Sequence variants of a three-helix minibinder against UPF0122 protein MYPE4850

The target is UPF0122 protein MYPE4850 from Malacoplasma.

Target sequence: MKELDLSQISLLIDFYGNLLTDKQLQNLIDYYFNDLSLSEIAANNNVSRTAIHDSIKKSKNELEQFENKLKFIYRFNLRKEIYKQIKDNNLLDQLLETEVEQLWKTK

Starting binder, the first parent sequence: MMSKEEFKKKFKKAKKEVIKWVRKNPKATTKEALAEVRKLQKKYGLPSKKVMLKLMRIFDALK

This is the structural model for those sequences.
């Protein structure tokens, strides 16, 4: 189930997680970042382990399809190669601020 | 309870600390970076998953 490395899934969730439901996103966070087992997540949500497994699998596939079509991560990786050439740390810090956009607001 | 101004100030501090940490730890793994980000979230009272993800993006951008 954790066949993607943490760096890959972190970028998918960062760029596209806002396109998922809050429930889908929380299940991914619990599984990949909070290191909860499928059984623990299932217990916390009062559903079966199979339901959580299927939810996470579906969410991963959706995130991968978003990247297949939009290429935001591919383009980010191109920008990273340019960032490596910047000697002025003040300029680099400014560019990093653009990569970390204003947080999404919740209502 | 945190105001919008206090949130922005603390988030800016956390971002600067991630940048500093990554530069000091150029061979850090993603798991190590996540542990540091979680520590910073606790330090500044910024527990949301969105904050975590944005701080991790800084690590990924400098990696």
């Amino acid at each position: 189930m954790k066949e993607l490395d943490l760096s890959q899934i972190s970028l998918l969730i960062d760029f596209y997680g806002n396109l998922l439901t809050d429930k889908q996103l929380q299940n991914l966070i619990d599984y990949y970042f909070n290191d909860l087992s499928l059984s623990e997540i299932a217990a916390n949500n009062n559903v079966s382990r199979t339901a959580i497994h299927d939810s996470i699998k579906k969410s991963k596939n959706e995130l991968e399809q978003f990247e297949n079509k939009l290429k935001f991560i591919y383009r980010f990786n191109l920008r990273k190669e340019i960032y490596k050439q910047i000697k002025d740390n003040n300029l680099l810090d400014q560019l990093l601020e653009t990569e970390v956009e204003q947080l999404w607001k919740t209502k | 309870m945190m105001s919008k101004e206090e949130f922005k100030k603390k988030f800016k501090k956390a971002k600067k600390e991630v940048i500093k940490w990554v530069r000091k730890n150029p061979k850090a793994t993603t798991k190590e970076a996540l542990a540091e980000v979680r520590k910073l979230q606790k330090k500044y009272g910024l527990p949301s998953k969105k904050v975590m993800l944005k701080l991790m993006r800084i690590f990924d951008a400098l990696k």

All structures and binding effects described here are computed, not measured in an experiment.

The variant F7L/L62H is predicted to bind about as well as the parent sequence, which stays unchanged. F7, in binder helix 1, rests against target L103, and the leucine moves to the neighboring W104. L62, near the end of helix 3, touches target L96, and the histidine keeps that contact. Each position still has a target partner after the change, which may be why the prediction hardly moves.

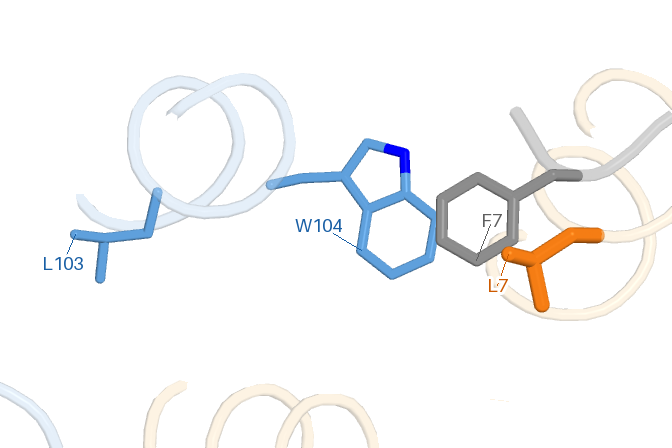
Close-up of F7L, with the old side chain in gray, the new one in orange, and target residues L103 and W104 in blue. In every panel, a dashed line is a polar contact in that particular model; the text follows the consensus of the predictions, so the two can differ.

The variant F7T/F11L/K54R scores far below the parent sequence and is set aside. In the parent, F7 and F11 of helix 1 lie against target L103, F11 also reaching V100, while K54 of helix 3 forms salt bridges with target D14 and E101. The model gives no reliable placement for the three new side chains, so their contacts cannot be compared. K54R keeps the positive charge, so a lost charge cannot be the explanation, and the three effects cannot be separated.

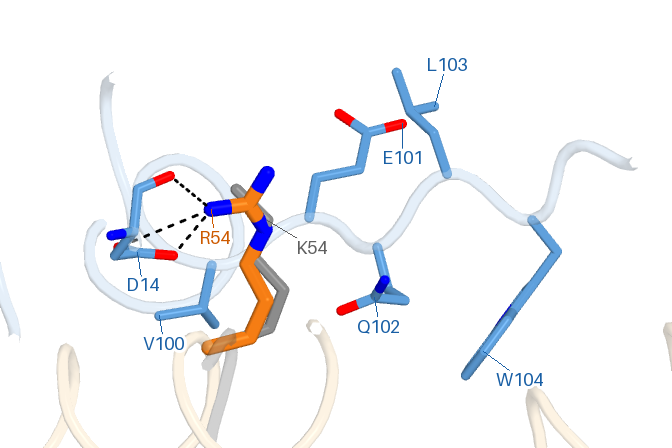
Close-up of K54R, with target residues D14, V100, E101, Q102, L103 and W104.

The variant F7I/L34M is computed to be neutral, level with the parent sequence, which is kept. I7 turns from target L103 to W104, much as leucine does at this position. L34, in helix 2, sits on target F33; methionine holds that contact and adds L6 and S10. Elsewhere, binder R38 loses its hydrogen bond to target N34, and the new contacts may simply offset that loss.

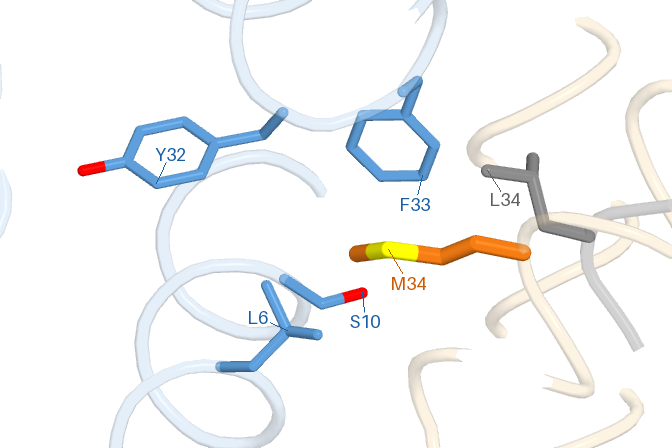
Close-up of L34M, with target residues L6, S10, Y32 and F33.

The variant M56S is predicted to impair binding, and the parent sequence stands. M56 lies in helix 3 and only grazes target S10, while the serine has no dependable modelled position. The mutation is tested alone, so the loss belongs to it. Serine is smaller and more polar than methionine, but so slight a contact does not really explain the result.

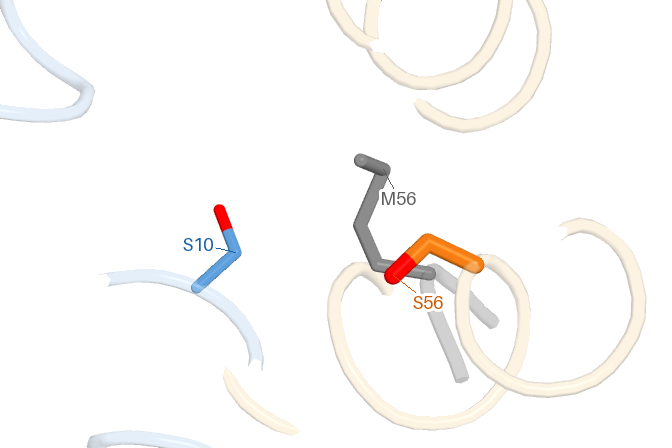
Close-up of M56S, with target residue S10.

The variant F11S/K49L is predicted to match the parent sequence, which carries on as before. F11 gives up its contacts with target V100 and L103, since the short serine reaches nothing lasting on the target. K49, in helix 3, lies along target L25 and I29, and leucine stays on both. A hydrophobic side chain suits those two residues and may compensate for the loss at position 11, though the pair does not prove it.

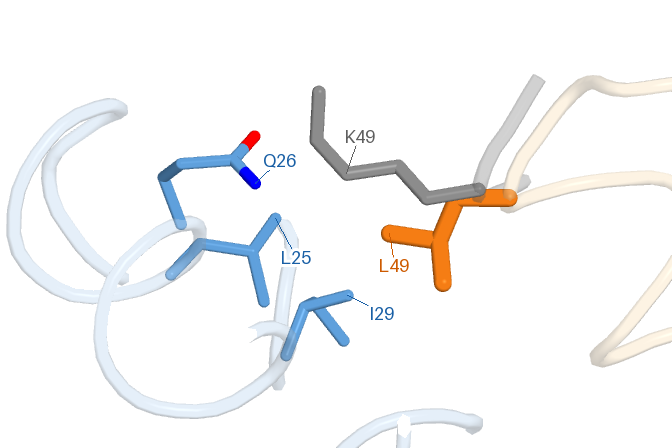
Close-up of K49L, with target residues L25, Q26 and I29.

The variant K49Y is predicted to improve binding, and Y49 becomes part of the parent sequence. Tyrosine covers the same two target residues as the lysine did, L25 and I29. Nearby, binder L53 gains a contact with target S10, while R57 no longer packs against D14. As the only mutation here, K49Y accounts for the gain; a likely reason is that an aromatic ring suits this greasy patch better than a charged chain.

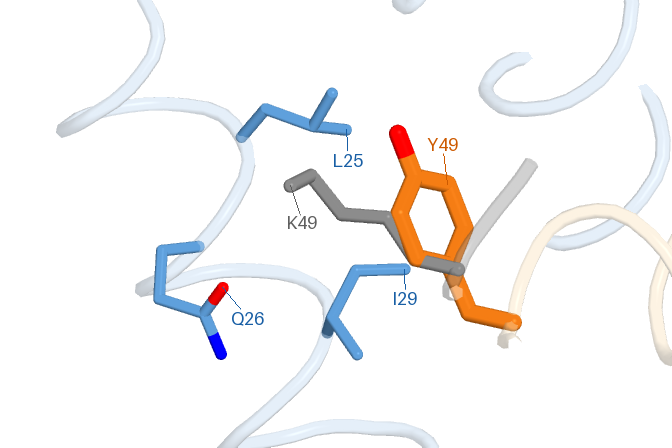
Close-up of K49Y, with target residues L25, Q26 and I29.

The variant L53E scores far below the parent sequence, which is retained. L53 sits in the middle of helix 3, against target S10, I13, D14 and F33. Glutamate still touches I13 and D14 but loses S10 and F33. It also brings a negative charge close to the negative D14, a probable cause of the large predicted loss, which this mutation alone produces.

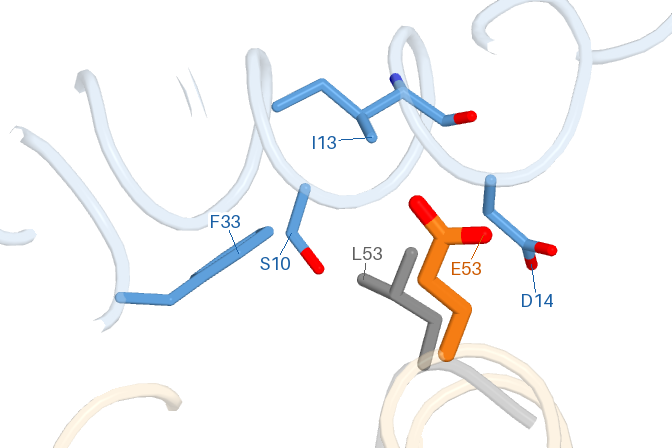
Close-up of L53E, with target residues S10, I13, D14 and F33.

The variant K4E/F7Q scores above the parent sequence, and both mutations are carried forward. Position 4, at the start of helix 1, just brushes target W104 as lysine and as glutamate. F7 now touches target L103 and W104, and glutamine keeps only W104. Binder I58 gains a contact with L96. The contacts at the two mutated positions do not grow, so they leave the improvement largely unexplained, and it cannot be assigned to either mutation.

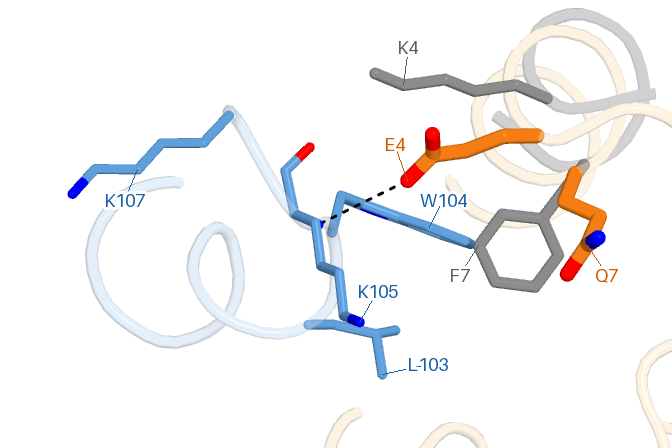
Close-up of K4E and F7Q, with target residues L103, W104, K105 and K107.

The variant K8R/R23L is predicted to impair binding, so the parent sequence remains in place. K8, in helix 1, lies against target W104, and arginine does the same. R23, at the far end of that helix, hydrogen-bonds to target N89, whereas leucine finds no lasting partner. Losing that polar contact is a plausible reason for the drop, although the two mutations are not tested apart.

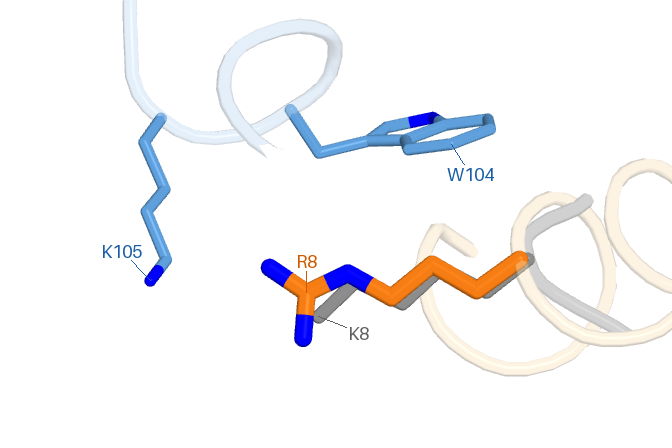
Close-up of K8R, with target residues W104 and K105.

The variant R38K/K63Q is computed to be favorable, and both mutations enter the parent sequence. R38, in helix 2, makes hydrogen bonds to the backbone of target F33 and to N34. Lysine keeps the first and loses the second. Position 63, at the binder's loose C-terminal end, grazes target K84 before and after. Glutamine does remove a positive charge near that lysine, which may help, but the contacts themselves show no clear source for the gain.

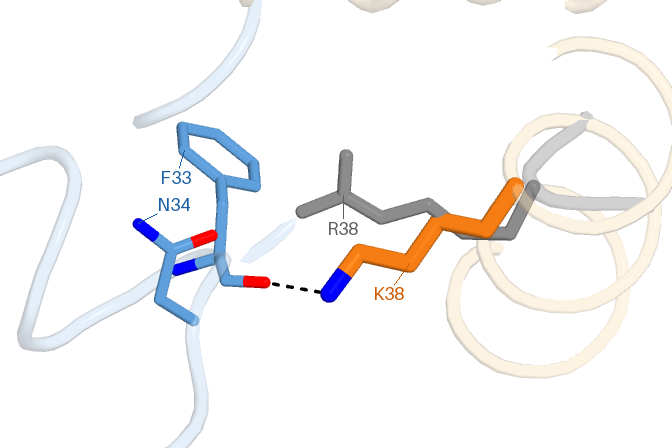
Close-up of R38K, with target residues F33 and N34.

The variant L53H is predicted to be far worse than the parent sequence, which is kept. Histidine stays near target I13, D14 and F33 but loses S10. The mutation is again tested alone. Unlike glutamate, histidine does not place a negative charge beside D14, so charge cannot be the whole story at this position; a more polar side chain among I13 and F33 is a likelier common factor.

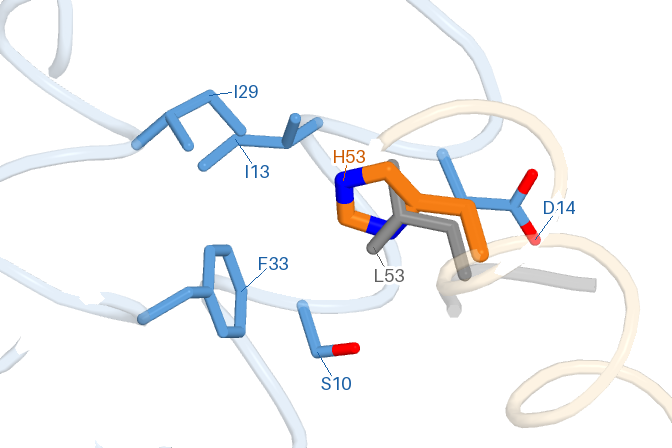
Close-up of L53H, with target residues S10, I13, D14, I29 and F33.

The variant R23E/D60P/Q63W scores far below the parent sequence and goes no further. In the parent, R23 brushes target N89 and L92, D60 of helix 3 packs on F76 while its backbone hydrogen-bonds to K80, and Q63 grazes K84. None of the three replacements has a trustworthy modelled position. Proline fits poorly within a helix, which may contribute, but the shares of the three mutations remain unknown.

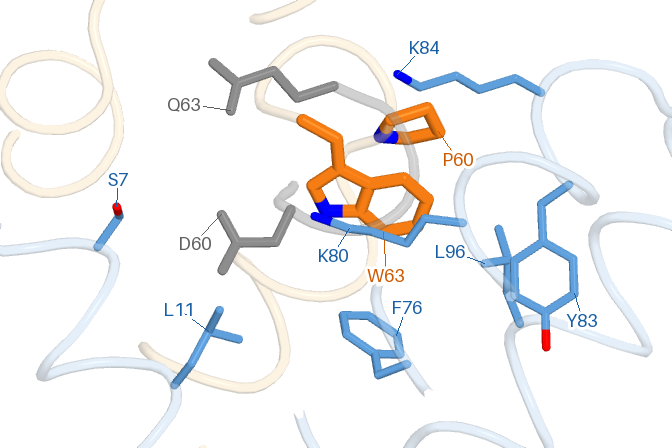
Close-up of D60P and Q63W, with target residues S7, L11, F76, K80, Y83, K84 and L96.

The variant K8D/R57E is computed to be strongly unfavorable, and the parent sequence is unchanged. Aspartate at position 8 still touches target W104. R57, in helix 3, forms salt bridges with target D14 and E99, hydrogen-bonds to the backbone of E99, and packs on F15 and F76. Glutamate keeps F76 but sets a negative charge beside both acids. That reversal is the likelier source of the loss, though K8D may add to it.

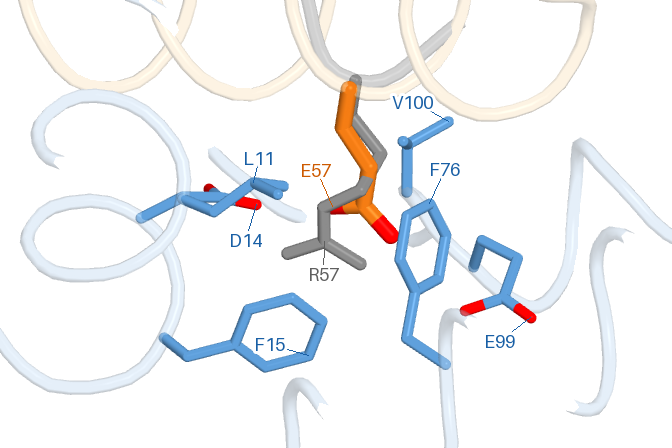
Close-up of R57E, with target residues L11, D14, F15, F76, E99 and V100.

The variant K12L/M52F/K54I is predicted to bind far more weakly than the parent sequence, which stays. Position 12, in helix 1, has no lasting target contact with either residue. M52, in helix 3, sits on target F33; phenylalanine keeps F33 and adds L6. K54 gives up its salt bridge with D14 when it becomes isoleucine, which still packs on V100 and L103. Removing that charge pairing may explain much of the loss, but the three mutations are not separated.

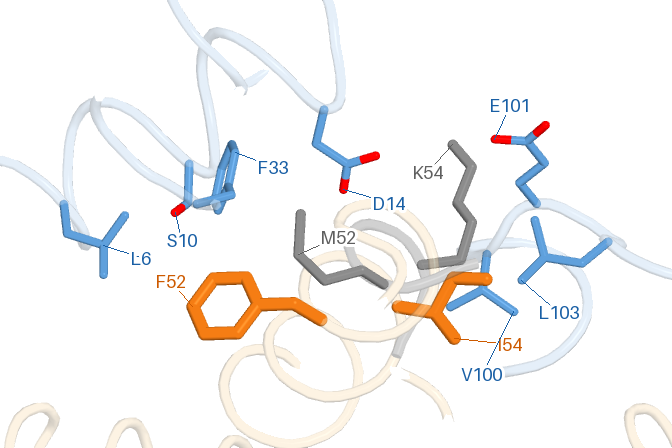
Close-up of M52F and K54I, with target residues L6, S10, D14, F33, V100, E101 and L103.

The variant K12A/K15E/D60I is predicted to improve binding, and all three mutations join the parent sequence. Alanine at position 12, like lysine, touches nothing on the target. K15, in helix 1, trades a salt bridge with target E97 for a like charge beside it, which would not be expected to help. D60 loses its backbone hydrogen bond to K80, but isoleucine packs on S7, L11 and F76. That hydrophobic match is a possible source of the gain, not a proven one.

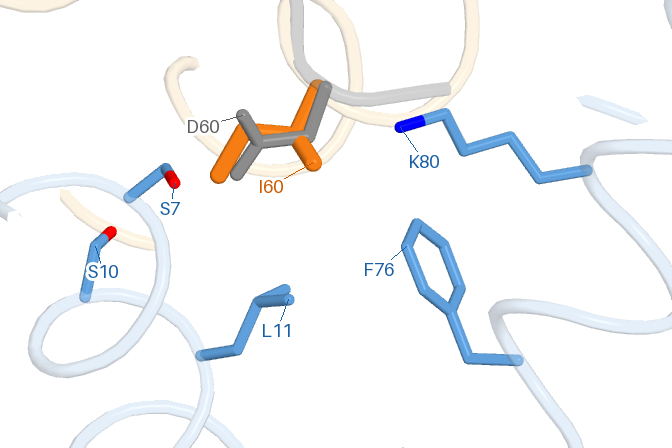
Close-up of D60I, with target residues S7, S10, L11, F76 and K80.

The variant E15G/Y49L is predicted to be on a par with the parent sequence, which is left as it is. Glycine removes the negative charge next to target E97 and has no lasting contact of its own. Leucine holds the same target residues as the tyrosine, L25 and I29. Relief of the like-charge pair could be masking a small cost at position 49, but the combined result cannot show this.

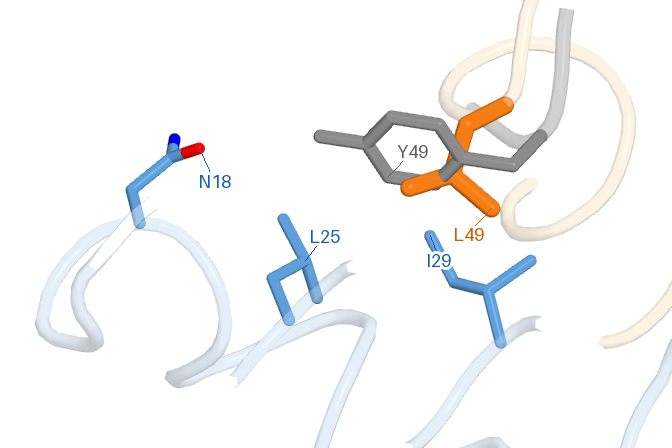
Close-up of Y49L, with target residues N18, L25 and I29.

The variant E15D/L62W scores far below the parent sequence and is not adopted. Aspartate, shorter than glutamate, loses the contact with target E97. L62 packs on target L92 and L96; tryptophan keeps L96, loses L92, touches E97 and hydrogen-bonds to D93. The bulk of tryptophan may fit poorly beside L92, but the new contacts do not account for so large a drop, and either mutation could be involved.

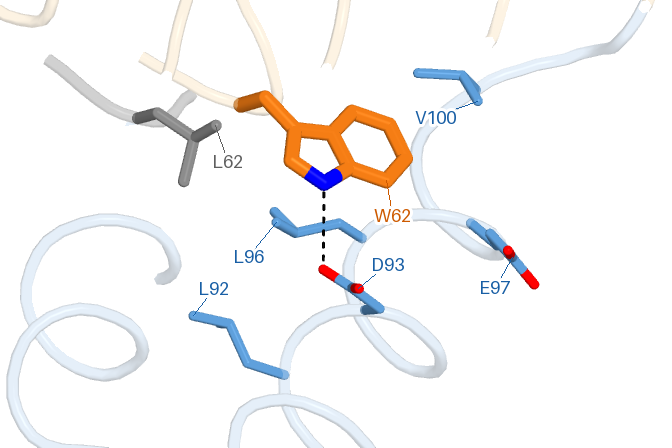
Close-up of L62W, with target residues L92, D93, L96, E97 and V100.

The variant E15Q/R57I/L62I is predicted to be far worse than the parent sequence, which therefore stands. Glutamine at position 15 only skims target D93, L96, E97 and V100. Isoleucine at position 62 keeps L96 but loses L92. At position 57, isoleucine packs on L11, D14 and F76 but cannot replace arginine's salt bridges with D14 and E99. The lost charge pairing is a reasonable explanation, though the three mutations change together.

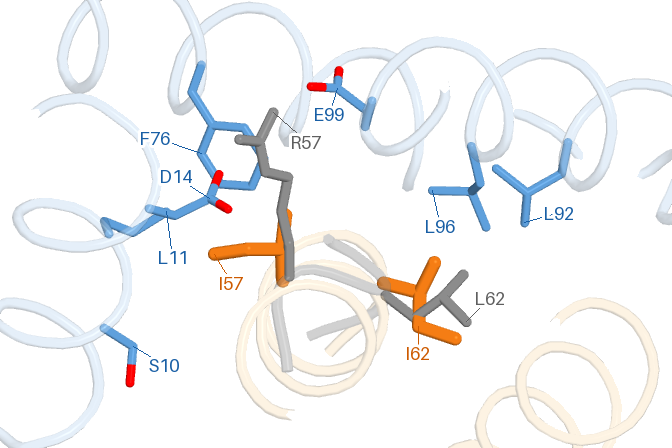
Close-up of R57I and L62I, with target residues S10, L11, D14, F76, L92, L96 and E99.

The best design overall is the last parent sequence, which carries K4E, F7Q, K12A, K15E, R38K, K49Y, D60I and K63Q and is predicted to bind far better than the starting binder.

Best binder sequence: MMSEEEQKKKFAKAEKEVIKWVRKNPKATTKEALAEVKKLQKKYGLPSYKVMLKLMRIFIALQ

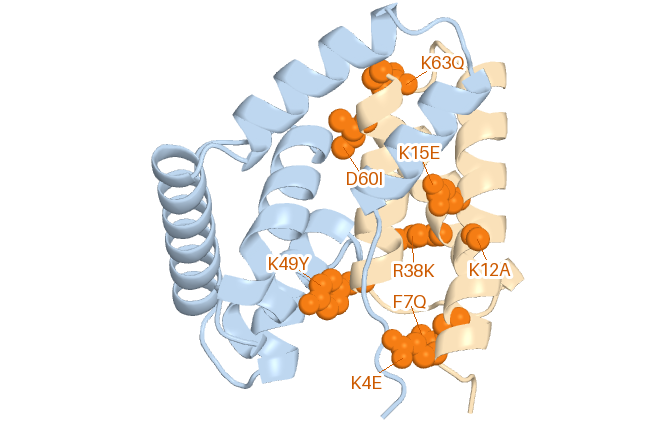
The whole final complex, with the target in pale blue, the binder in pale orange, and the side chains that differ from the start shown as orange spheres.

Taken together, the predictions favor a binder whose third helix carries most of the interface. The firmest lesson concerns position 53, which wants leucine against target I13 and F33: glutamate and histidine, each tested alone, are both predicted to cost a great deal. Position 56 favors methionine over serine, for reasons the contacts leave open. Position 49 favors a hydrophobic side chain over target L25 and I29. Tyrosine beats lysine there on its own, while its advantage over leucine is unsettled.

Charge matters beside target D14 and E99. The predictions favor arginine at position 57 and lysine at position 54, and replacements at either place appear only in variants that score far lower, always alongside other mutations. Position 60 seems to suit isoleucine facing target L11 and F76, and proline is best avoided, again with the doubt that comes from combined mutations. Leucine at position 62 is a sensible default near L92 and L96, since tryptophan and isoleucine occur only in much weaker variants, although histidine is tolerated in one pair.

Helix 1 is more forgiving. Position 7, near target W104, accepts leucine, isoleucine or glutamine in variants that hold level or improve, so a large hydrophobic residue is not required. Arginine at position 23 is worth keeping for its polar contacts with N89 and D93. Position 15 is unresolved: glutamate belongs to an improved variant despite its closeness to E97, and glycine appears in one that holds level. Above all, the predictions advise against placing negative charge next to D14 or E99, and against polar side chains in the pocket that L53 fills.